The target is polyribonucleotide nucleotidyltransferase, possibly a single domain of it, with this sequence: MKLKTESIMNIVKTHGKVVLKMDRASGFFQLTITRVKTGYAVGEHPGGRIRRMTESDAYAMIDEMSMFIEKWG

The starting binder is a nanobody, numbered sequentially along its chain: QVKLQESGGGLVQPGESLTLSCAVSVRDIRIPLMGWYRQAPGKQREMVASIGRSGFALYLDSVKGRFTVSRDNTKNTVKLQMNSLKPEDTAIYYCNAGSQDDDGKYFYWGQGTQVTVSS

Backbone model:
């Protein structure tokens, strides 16, 4: 398991929420991961779309998108 | 060795659809991120759509609702369904496969396929 992914998930588990600053070549956007009763909710900003996922899916998503993640907190 | 081969580009009229496909030839490598970038003359290359093995997808805002990215993890293929095409979508479309590990970011690119939407 990658240290970056584990660090991000630890913040969500400890504080209930993490914000990811994402860099795609044409600009920046944010993903917010929030712990919810049934797992995790991932929201895009701008755009506002929210997606629900399990813990294992959240780990997988963060790891897969790692190359876009510049900062988190 | 990673080879990417795009197909499905062409010339269409506004409002028509195209499906781009990309086969990714890999040896002993799991590809966490696949997708499509495009570059029009005089512009910077931009991410159009990216999709992880889990199916989580990201889209350029101007194509949301019109384009759909999908992948087949068994075949390591990625497809881009482009509906309601506009002249602004005219560009060379590049298949992309990427990963990141502790040593860095790794990107693999296809040769590109031209999509032209007549004006």
């Amino acid at each position: 398991m990658k240290l970056k992914t584990e660090s991000i998930m630890n913040i969500v588990k400890t504080h209930g929420k993490v914000v990811l600053k994402m860099d795609r070549a044409s600009g920046f956007f944010q993903l917010t991961i929030t712990r919810v009763k049934t797992g995790y909710a991932v929201g895009e900003h701008p755009g506002g779309r929210i997606r629900r996922m399990t813990e294992s899916d959240a780990y997988a998503m963060i790891d897969e998108m790692s190359m876009f993640i510049e900062k988190w907190g | 060795q990673v080879k990417l081969q795009e197909s499905g580009g062409g010339l269409v009229q506004p409002g028509e659809s195209l499906t781009l496909s990309c086969a990714v030839s890999v040896r002993d490598i799991r590809i966490p991120l696949m997708g499509w970038y495009r570059q029009a003359p005089g512009k910077q290359r931009e991410m159009v759509a990216s999709i992880g093995r889990s199916g989580f997808a990201l889209y350029l805002d101007s194509v949301k609702g019109r384009f759909t990215v999908s992948r087949d993890n068994t075949k390591n293929t990625v497809k881009l369904q482009m509906n309601s095409l506009k002249p602004e979508d005219t560009a060379i479309y590049y298949c992309n496969a990427g990963s990141q590990d502790d040593d860095g970011k790794y990107f693999y690119w296809g040769q590109g396929t031209q999509v032209t939407v007549s004006s």

The structures and binding outcomes described here all come from computation, and none from experiment.

Round 1 mutates the binder's Leu58 to Val, and predicted affinity falls. In the parent sequence, the best design so far, this CDR2 leucine rests against the target's Phe29, Met65 and Phe68. Valine is also hydrophobic but is one carbon shorter, so it may not reach as far into that patch. The variant has no reliably modelled binding position, which leaves this explanation an inference.

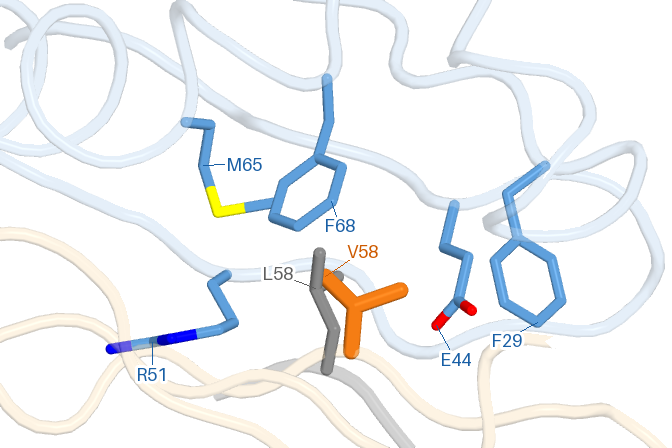
Leu58 to Val, with the old side chain in gray, the new one in orange, and target residues including Phe29, Met65 and Phe68 in blue. Each close-up shows one of several predicted models, with close polar atoms joined by dashes; only those that persist from model to model count as bonds in the text.

Round 2 changes Leu58 to Met, which is expected to reduce affinity. Methionine has the length to reach the same three target residues, yet the complex cannot be modelled with confidence. Being nonpolar and long enough seems insufficient here, and leucine's branched tip may fit better than a flexible, unbranched chain.

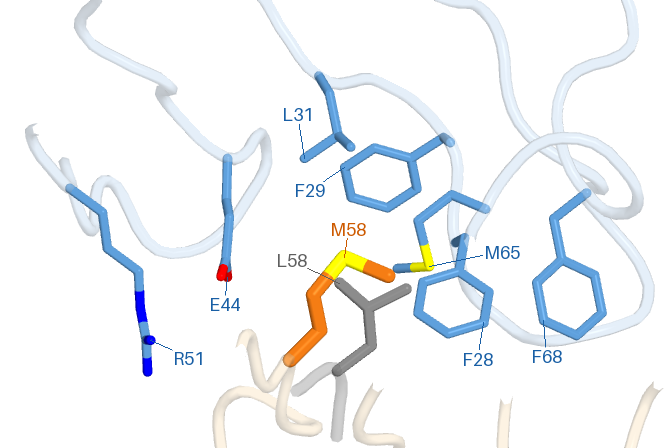
Leu58 to Met, beside the target's Phe29, Leu31, Met65 and Phe68.

In round 3, Ser54 to Ala in CDR2 gives a predicted loss. The serine forms hydrogen bonds to Glu64, on a target helix, through both its backbone and its side chain. Alanine lacks the hydroxyl and could keep only the backbone bond. No dependable binding geometry emerges, consistent with the hydroxyl helping to anchor the loop.

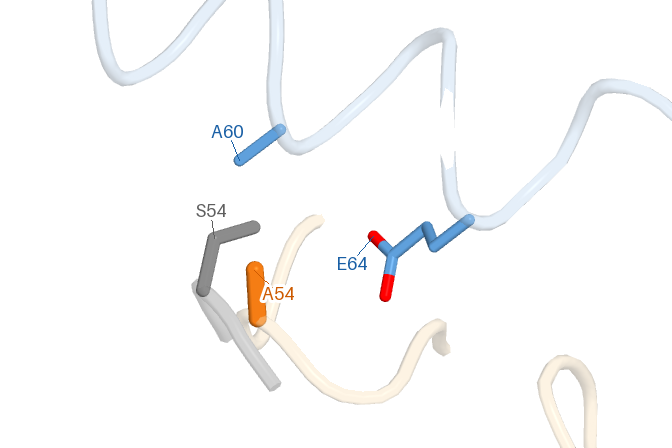
Ser54 to Ala, near the target's Ala60 and Glu64.

Round 4 takes the neighboring Arg53 to Ser, and predicted binding is reduced. Arg53 bonds to the target's Glu64 through its backbone, which serine could do as well, so that contact does not explain the loss or the uncertain placement of the variant. Arginine's positive charge may be useful near this acidic residue.

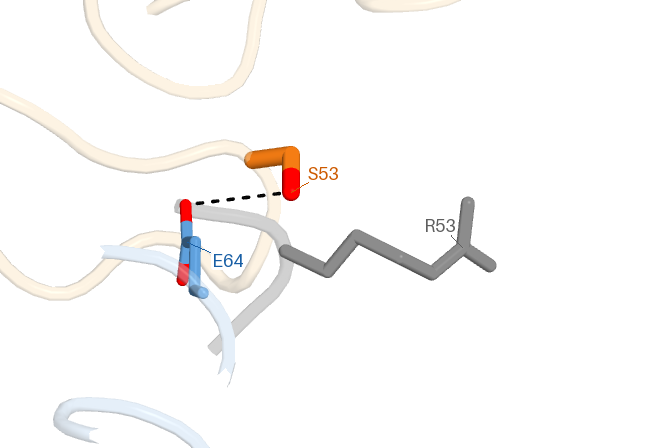
Arg53 to Ser, shown with the target's Glu64.

With Leu58 to Tyr in round 5, predicted affinity drops. An aromatic ring might seem a natural partner for the target's Phe29 and Phe68, but tyrosine is bulkier than leucine and adds a polar hydroxyl. The binder finds no convincing position. With valine and methionine also disfavored, the site appears selective for leucine's shape.

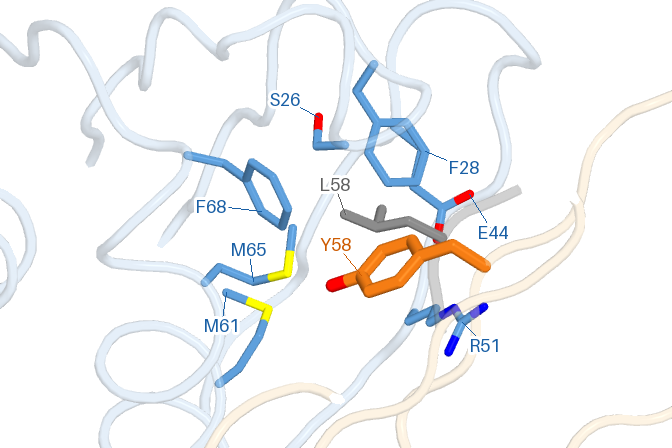
Leu58 to Tyr, among the target's Phe28, Glu44, Arg51, Met65 and Phe68.

Round 6 mutates Phe56 to Leu, for a predicted loss. This CDR2 ring lies against Leu31, Val42, Arg51 and Met53 on the target's strands, and Met61 and Met65 on its helix. Leucine stays hydrophobic but offers a smaller surface with no flat face. It probably cannot fill the pocket as well, although the model is too uncertain to show this.

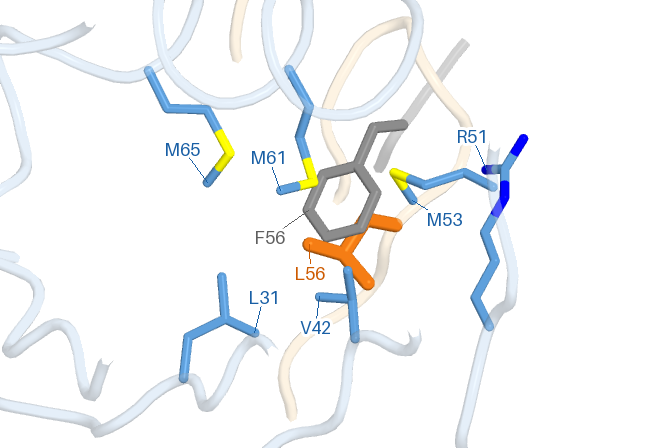
Leu58's neighbor Phe56 changed to Leu, surrounded by the target's Leu31, Val42, Arg51, Met53, Met61 and Met65.

Round 7 changes Leu33 to Asp in CDR1 and is expected to reduce affinity. The leucine touches the target's Met65, Met67 and Phe68, all nonpolar. Putting a carboxylate there would mean stripping away its water without offering a charged partner, a likely reason why no credible complex forms.

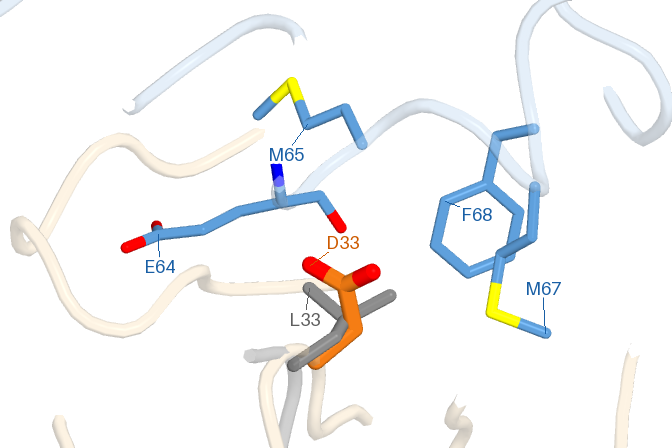
Leu33 to Asp, facing the target's Glu64, Met65, Met67 and Phe68.

In round 8, Ser99 to Thr in CDR3 lowers predicted affinity. The serine only grazes the target's Met67, and the variant cannot be placed reliably, so the contacts offer little explanation. Threonine's extra methyl branch might disturb the shape of the loop.

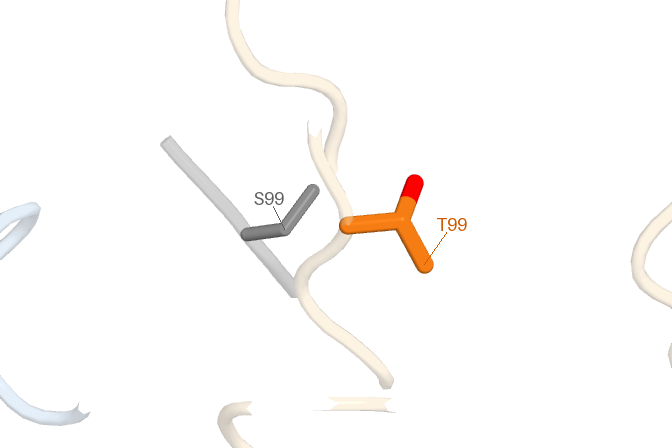
Ser99 to Thr, overlaid on the earlier design's pose, with no target residue close enough to be drawn.

Round 9 combines Ser99 to Met with Phe107 to Trp, and predicted binding is reduced. Both CDR3 positions lie by the target's Met67, which the phenylalanine contacts and the serine hardly reaches. Larger side chains could add nonpolar contact, but they could also crowd the loop. The binding geometry is unresolved, and neither mutation can be blamed individually.

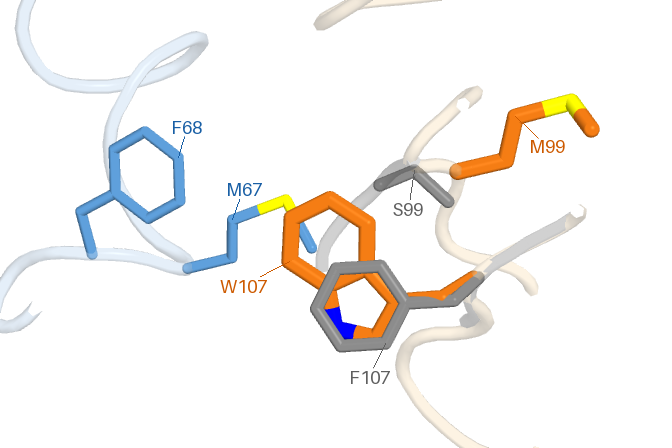
Ser99 to Met and Phe107 to Trp, overlaid on the earlier design's pose beside the target's Met67 and Phe68.

Phe56 to Glu, in round 10, brings a predicted loss. Glutamate could in principle pair with the target's Arg51, but the rest of the pocket around the phenylalanine is made of leucine, valine and methionines. No trustworthy complex results, suggesting that one possible salt bridge cannot pay for losing the ring and burying a charge.

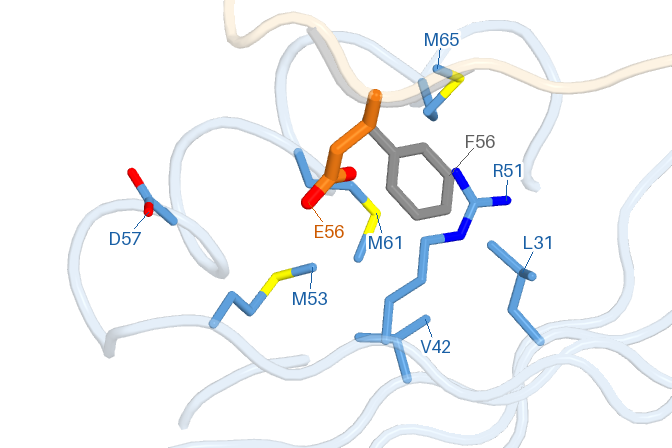
Phe56 to Glu, overlaid on the earlier design's pose near the target's Leu31, Val42, Arg51, Met53, Met61 and Met65.

Round 11 pairs Leu33 to Phe with Leu58 to Tyr, and predicted affinity falls. The two leucines share the target's Met65 and Phe68, so this puts two larger rings against one patch, and the binder's position becomes uncertain. Tyr58 is already unfavorable alone, so the result says little about Phe33.

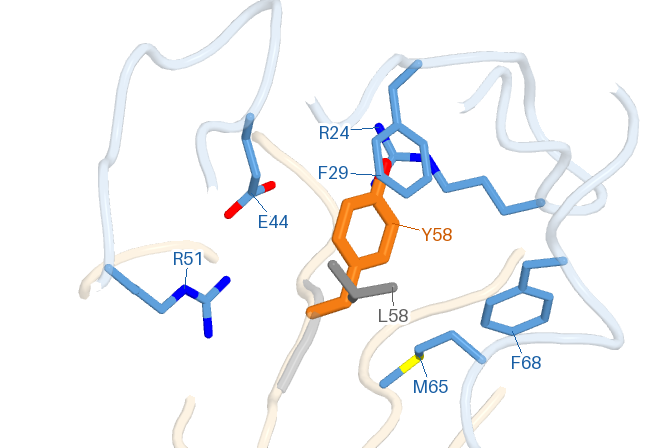
Leu58 to Tyr from the double mutant, overlaid on the earlier design's pose near the target's Phe29, Met65 and Phe68.

Round 12 mutates Leu33 to Val, which is expected to enhance affinity. Valine keeps the contacts with the target's Met67 and Phe68 and gives up the one with Met65. Contact alone therefore does not account for the gain. A compact side chain may let CDR1 settle more comfortably against the helix while preserving the nonpolar character that aspartate lacks. Val33 is carried forward in the new parent sequence.

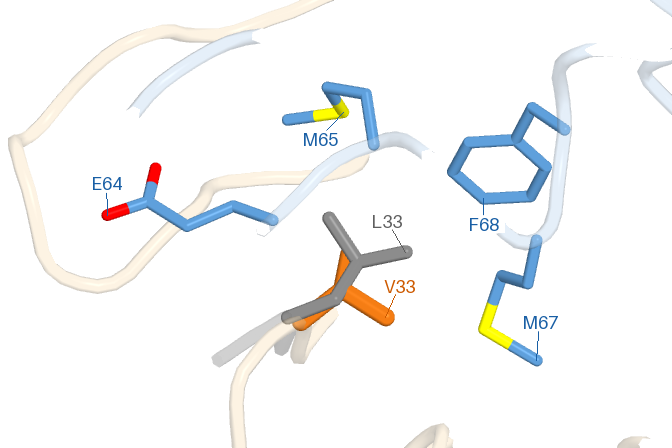
Leu33 to Val, alongside the target's Glu64, Met65, Met67 and Phe68.

Round 13 introduces Gly52 to Thr in CDR2 and Gln100 to Thr in CDR3, and predicted binding is essentially unchanged. Where glycine makes only glancing contact, Thr52 sits against the target's Glu64 and Met65 and forms a hydrogen bond to Glu64. Position 100 trades a hydrogen bond to the target's Ser66 for contact with Met67.

The rest of the interface shifts too. The binder's Tyr37 and Leu58 gain contact with the target's Ala25 and Glu44, respectively, and its Ser50 leaves Phe68 and bonds to Arg24. Meanwhile, the binder's Val33 loses Met67 and its Tyr59 loses a backbone bond to Arg24. The gains and losses seem to cancel, and neither mutation is kept.

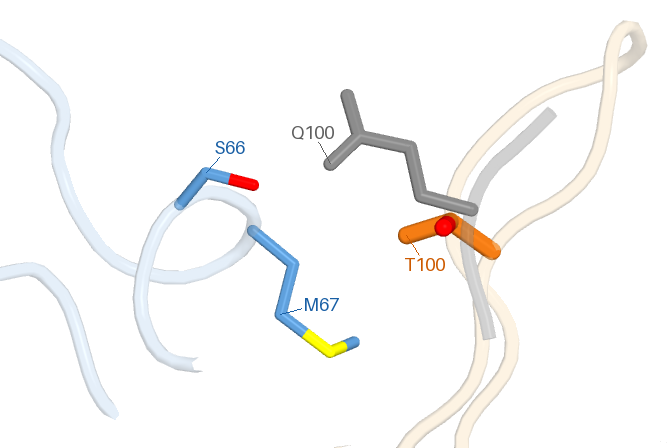
Gln100 to Thr, next to the target's Ser66 and Met67.

In round 14, Arg53 to Thr together with Ser99 to Thr causes a large predicted loss. In the current parent sequence these residues only brush the target's Glu64 and Met67, respectively, so their contacts do not explain why the variant cannot be positioned with confidence. Both positions have already resisted substitution and may support loop shape, but their shares of this loss cannot be separated.

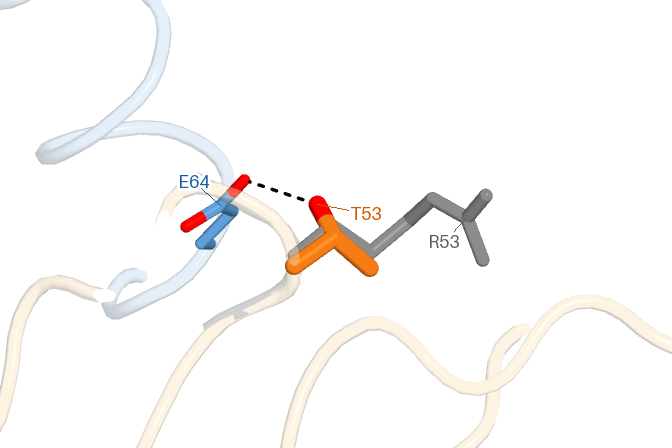
Arg53 to Thr from the double mutant, with the target's Glu64.

Round 15 changes Arg53 to Asn, and predicted affinity declines. Asparagine makes a backbone hydrogen bond to the target's Glu64, which the arginine here scarcely touches, and the binder's Arg30 gains a salt bridge with the target's Asp63. Added contacts thus need not mean a better design. Serine, threonine and asparagine all remove a long, positive side chain, which may matter near this acidic stretch of helix.

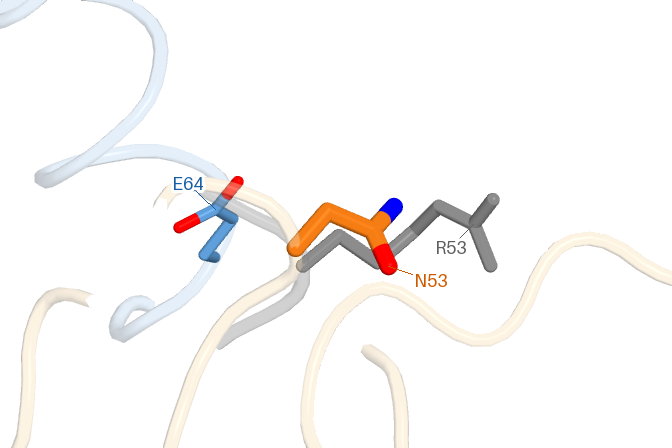
Arg53 to Asn, near the target's Glu64.

Round 16 mutates Phe56 to Trp, giving a predicted loss. Tryptophan retains the target's Met61 and Met65 and adds a hydrogen bond to Glu64, but it loses Leu31, Arg51 and Met53 on the strand side of the pocket. The binder's Ser50 also loses contact with Phe68, and its Tyr59 no longer bonds to Arg24. The larger ring apparently cannot sit where phenylalanine does, and it may displace the surrounding loop.

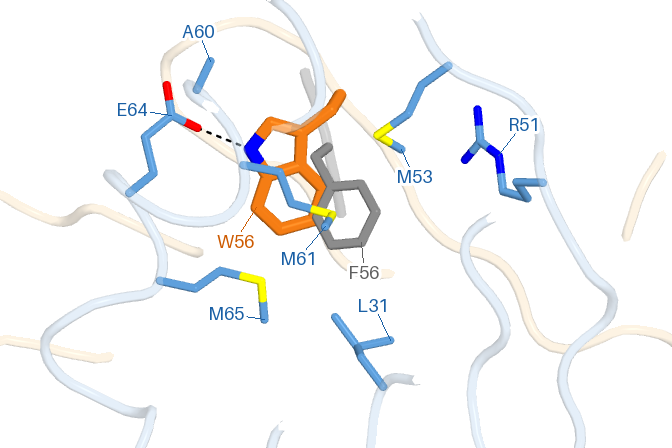
Phe56 to Trp, among the target's Leu31, Arg51, Met53, Met61, Glu64 and Met65.

With Ala57 to Asp in round 17, predicted affinity rises sharply. In the parent sequence, this CDR2 alanine offers only a backbone hydrogen bond to the target's Arg51. Aspartate keeps that bond, adds another backbone bond to Arg49, and forms salt bridges with both arginines. The gain probably comes from placing a short acidic side chain by two positive partners while leaving the adjacent Phe56 and Leu58 in place. Asp57 joins Val33 in the parent sequence.

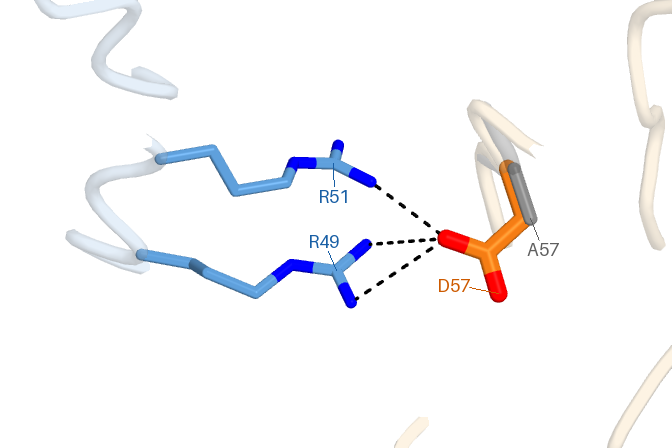
Ala57 to Asp, with the target's Arg49 and Arg51.

Round 18 combines Ile31 to Phe and Pro32 to Lys in CDR1, and predicted binding is improved. Position 31 has no consistent target contact before or after. Proline at position 32 touches only the target's Glu64, whereas lysine lies along Asp63, Glu64 and Met67 and forms a salt bridge with Asp63.

Elsewhere, the binder's Val33, Leu58 and Gln100 gain contact with the target's Glu64, Glu44 and Met1, respectively. Gln100 loses its hydrogen bond to Ser66, and the binder's Asp61 loses a salt bridge with Arg24. Lys32 offers the more visible explanation, but neither mutation is tested alone, so the gain belongs to the pair. Both are kept.

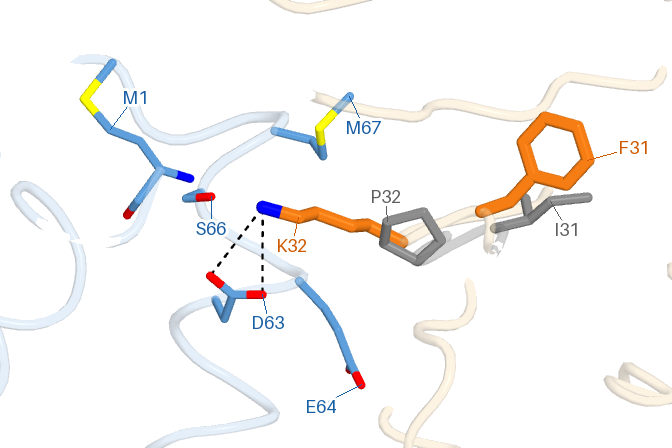
Ile31 to Phe and Pro32 to Lys, near the target's Asp63, Glu64 and Met67.

The best design overall carries Ile31 to Phe, Pro32 to Lys, Leu33 to Val and Ala57 to Asp. Its interface is modelled with confidence, and its predicted binding is far better than that of the starting design.

Its sequence is: QVKLQESGGGLVQPGESLTLSCAVSVRDIRFKVMGWYRQAPGKQREMVASIGRSGFDLYLDSVKGRFTVSRDNTKNTVKLQMNSLKPEDTAIYYCNAGSQDDDGKYFYWGQGTQVTVSS

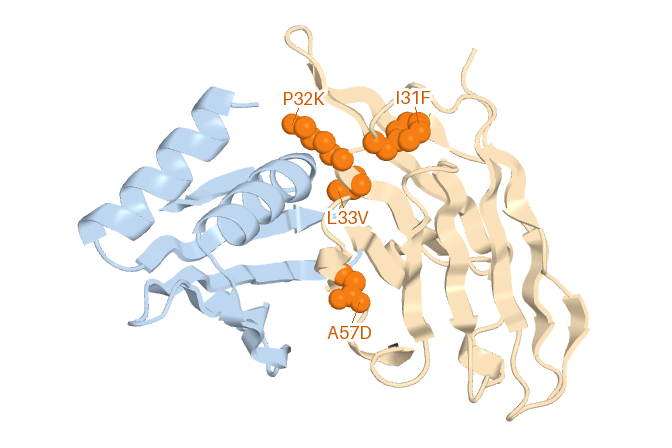
The whole final complex, with the target in pale blue, the binder in pale orange, and the side chains that differ from the start as orange spheres.

For this target, the predictions favor a closely fitted hydrophobic center with complementary charges around it. CDR2 carries much of the interface. The binder's Phe56 suits the pocket between the target's strands and its Met61 and Met65, outperforming smaller, larger and charged replacements. Position 58 favors leucine, which in the final model touches the target's Met22, Glu44 and Met65. Position 33 favors a compact nonpolar residue, valine, against the target's Met67 and Phe68, which the binder's Phe107 also covers.

Among polar contacts, the predictions most clearly favor aspartate at binder position 57, facing the target's Arg49 and Arg51. At the target's acidic Asp63 and Glu64, they favor keeping the hydroxyl of Ser54 and the long, basic side chain of Arg53, and adding Lys32, though that lysine is supported only in company with Phe31.

The predictions disfavor acidic residues at the hydrophobic positions 33 and 56, reshaping the side chains at 56 and 58, and short neutral residues at 53. They also argue for leaving Ser99 alone, since even a residue that hardly meets the target can be costly to change.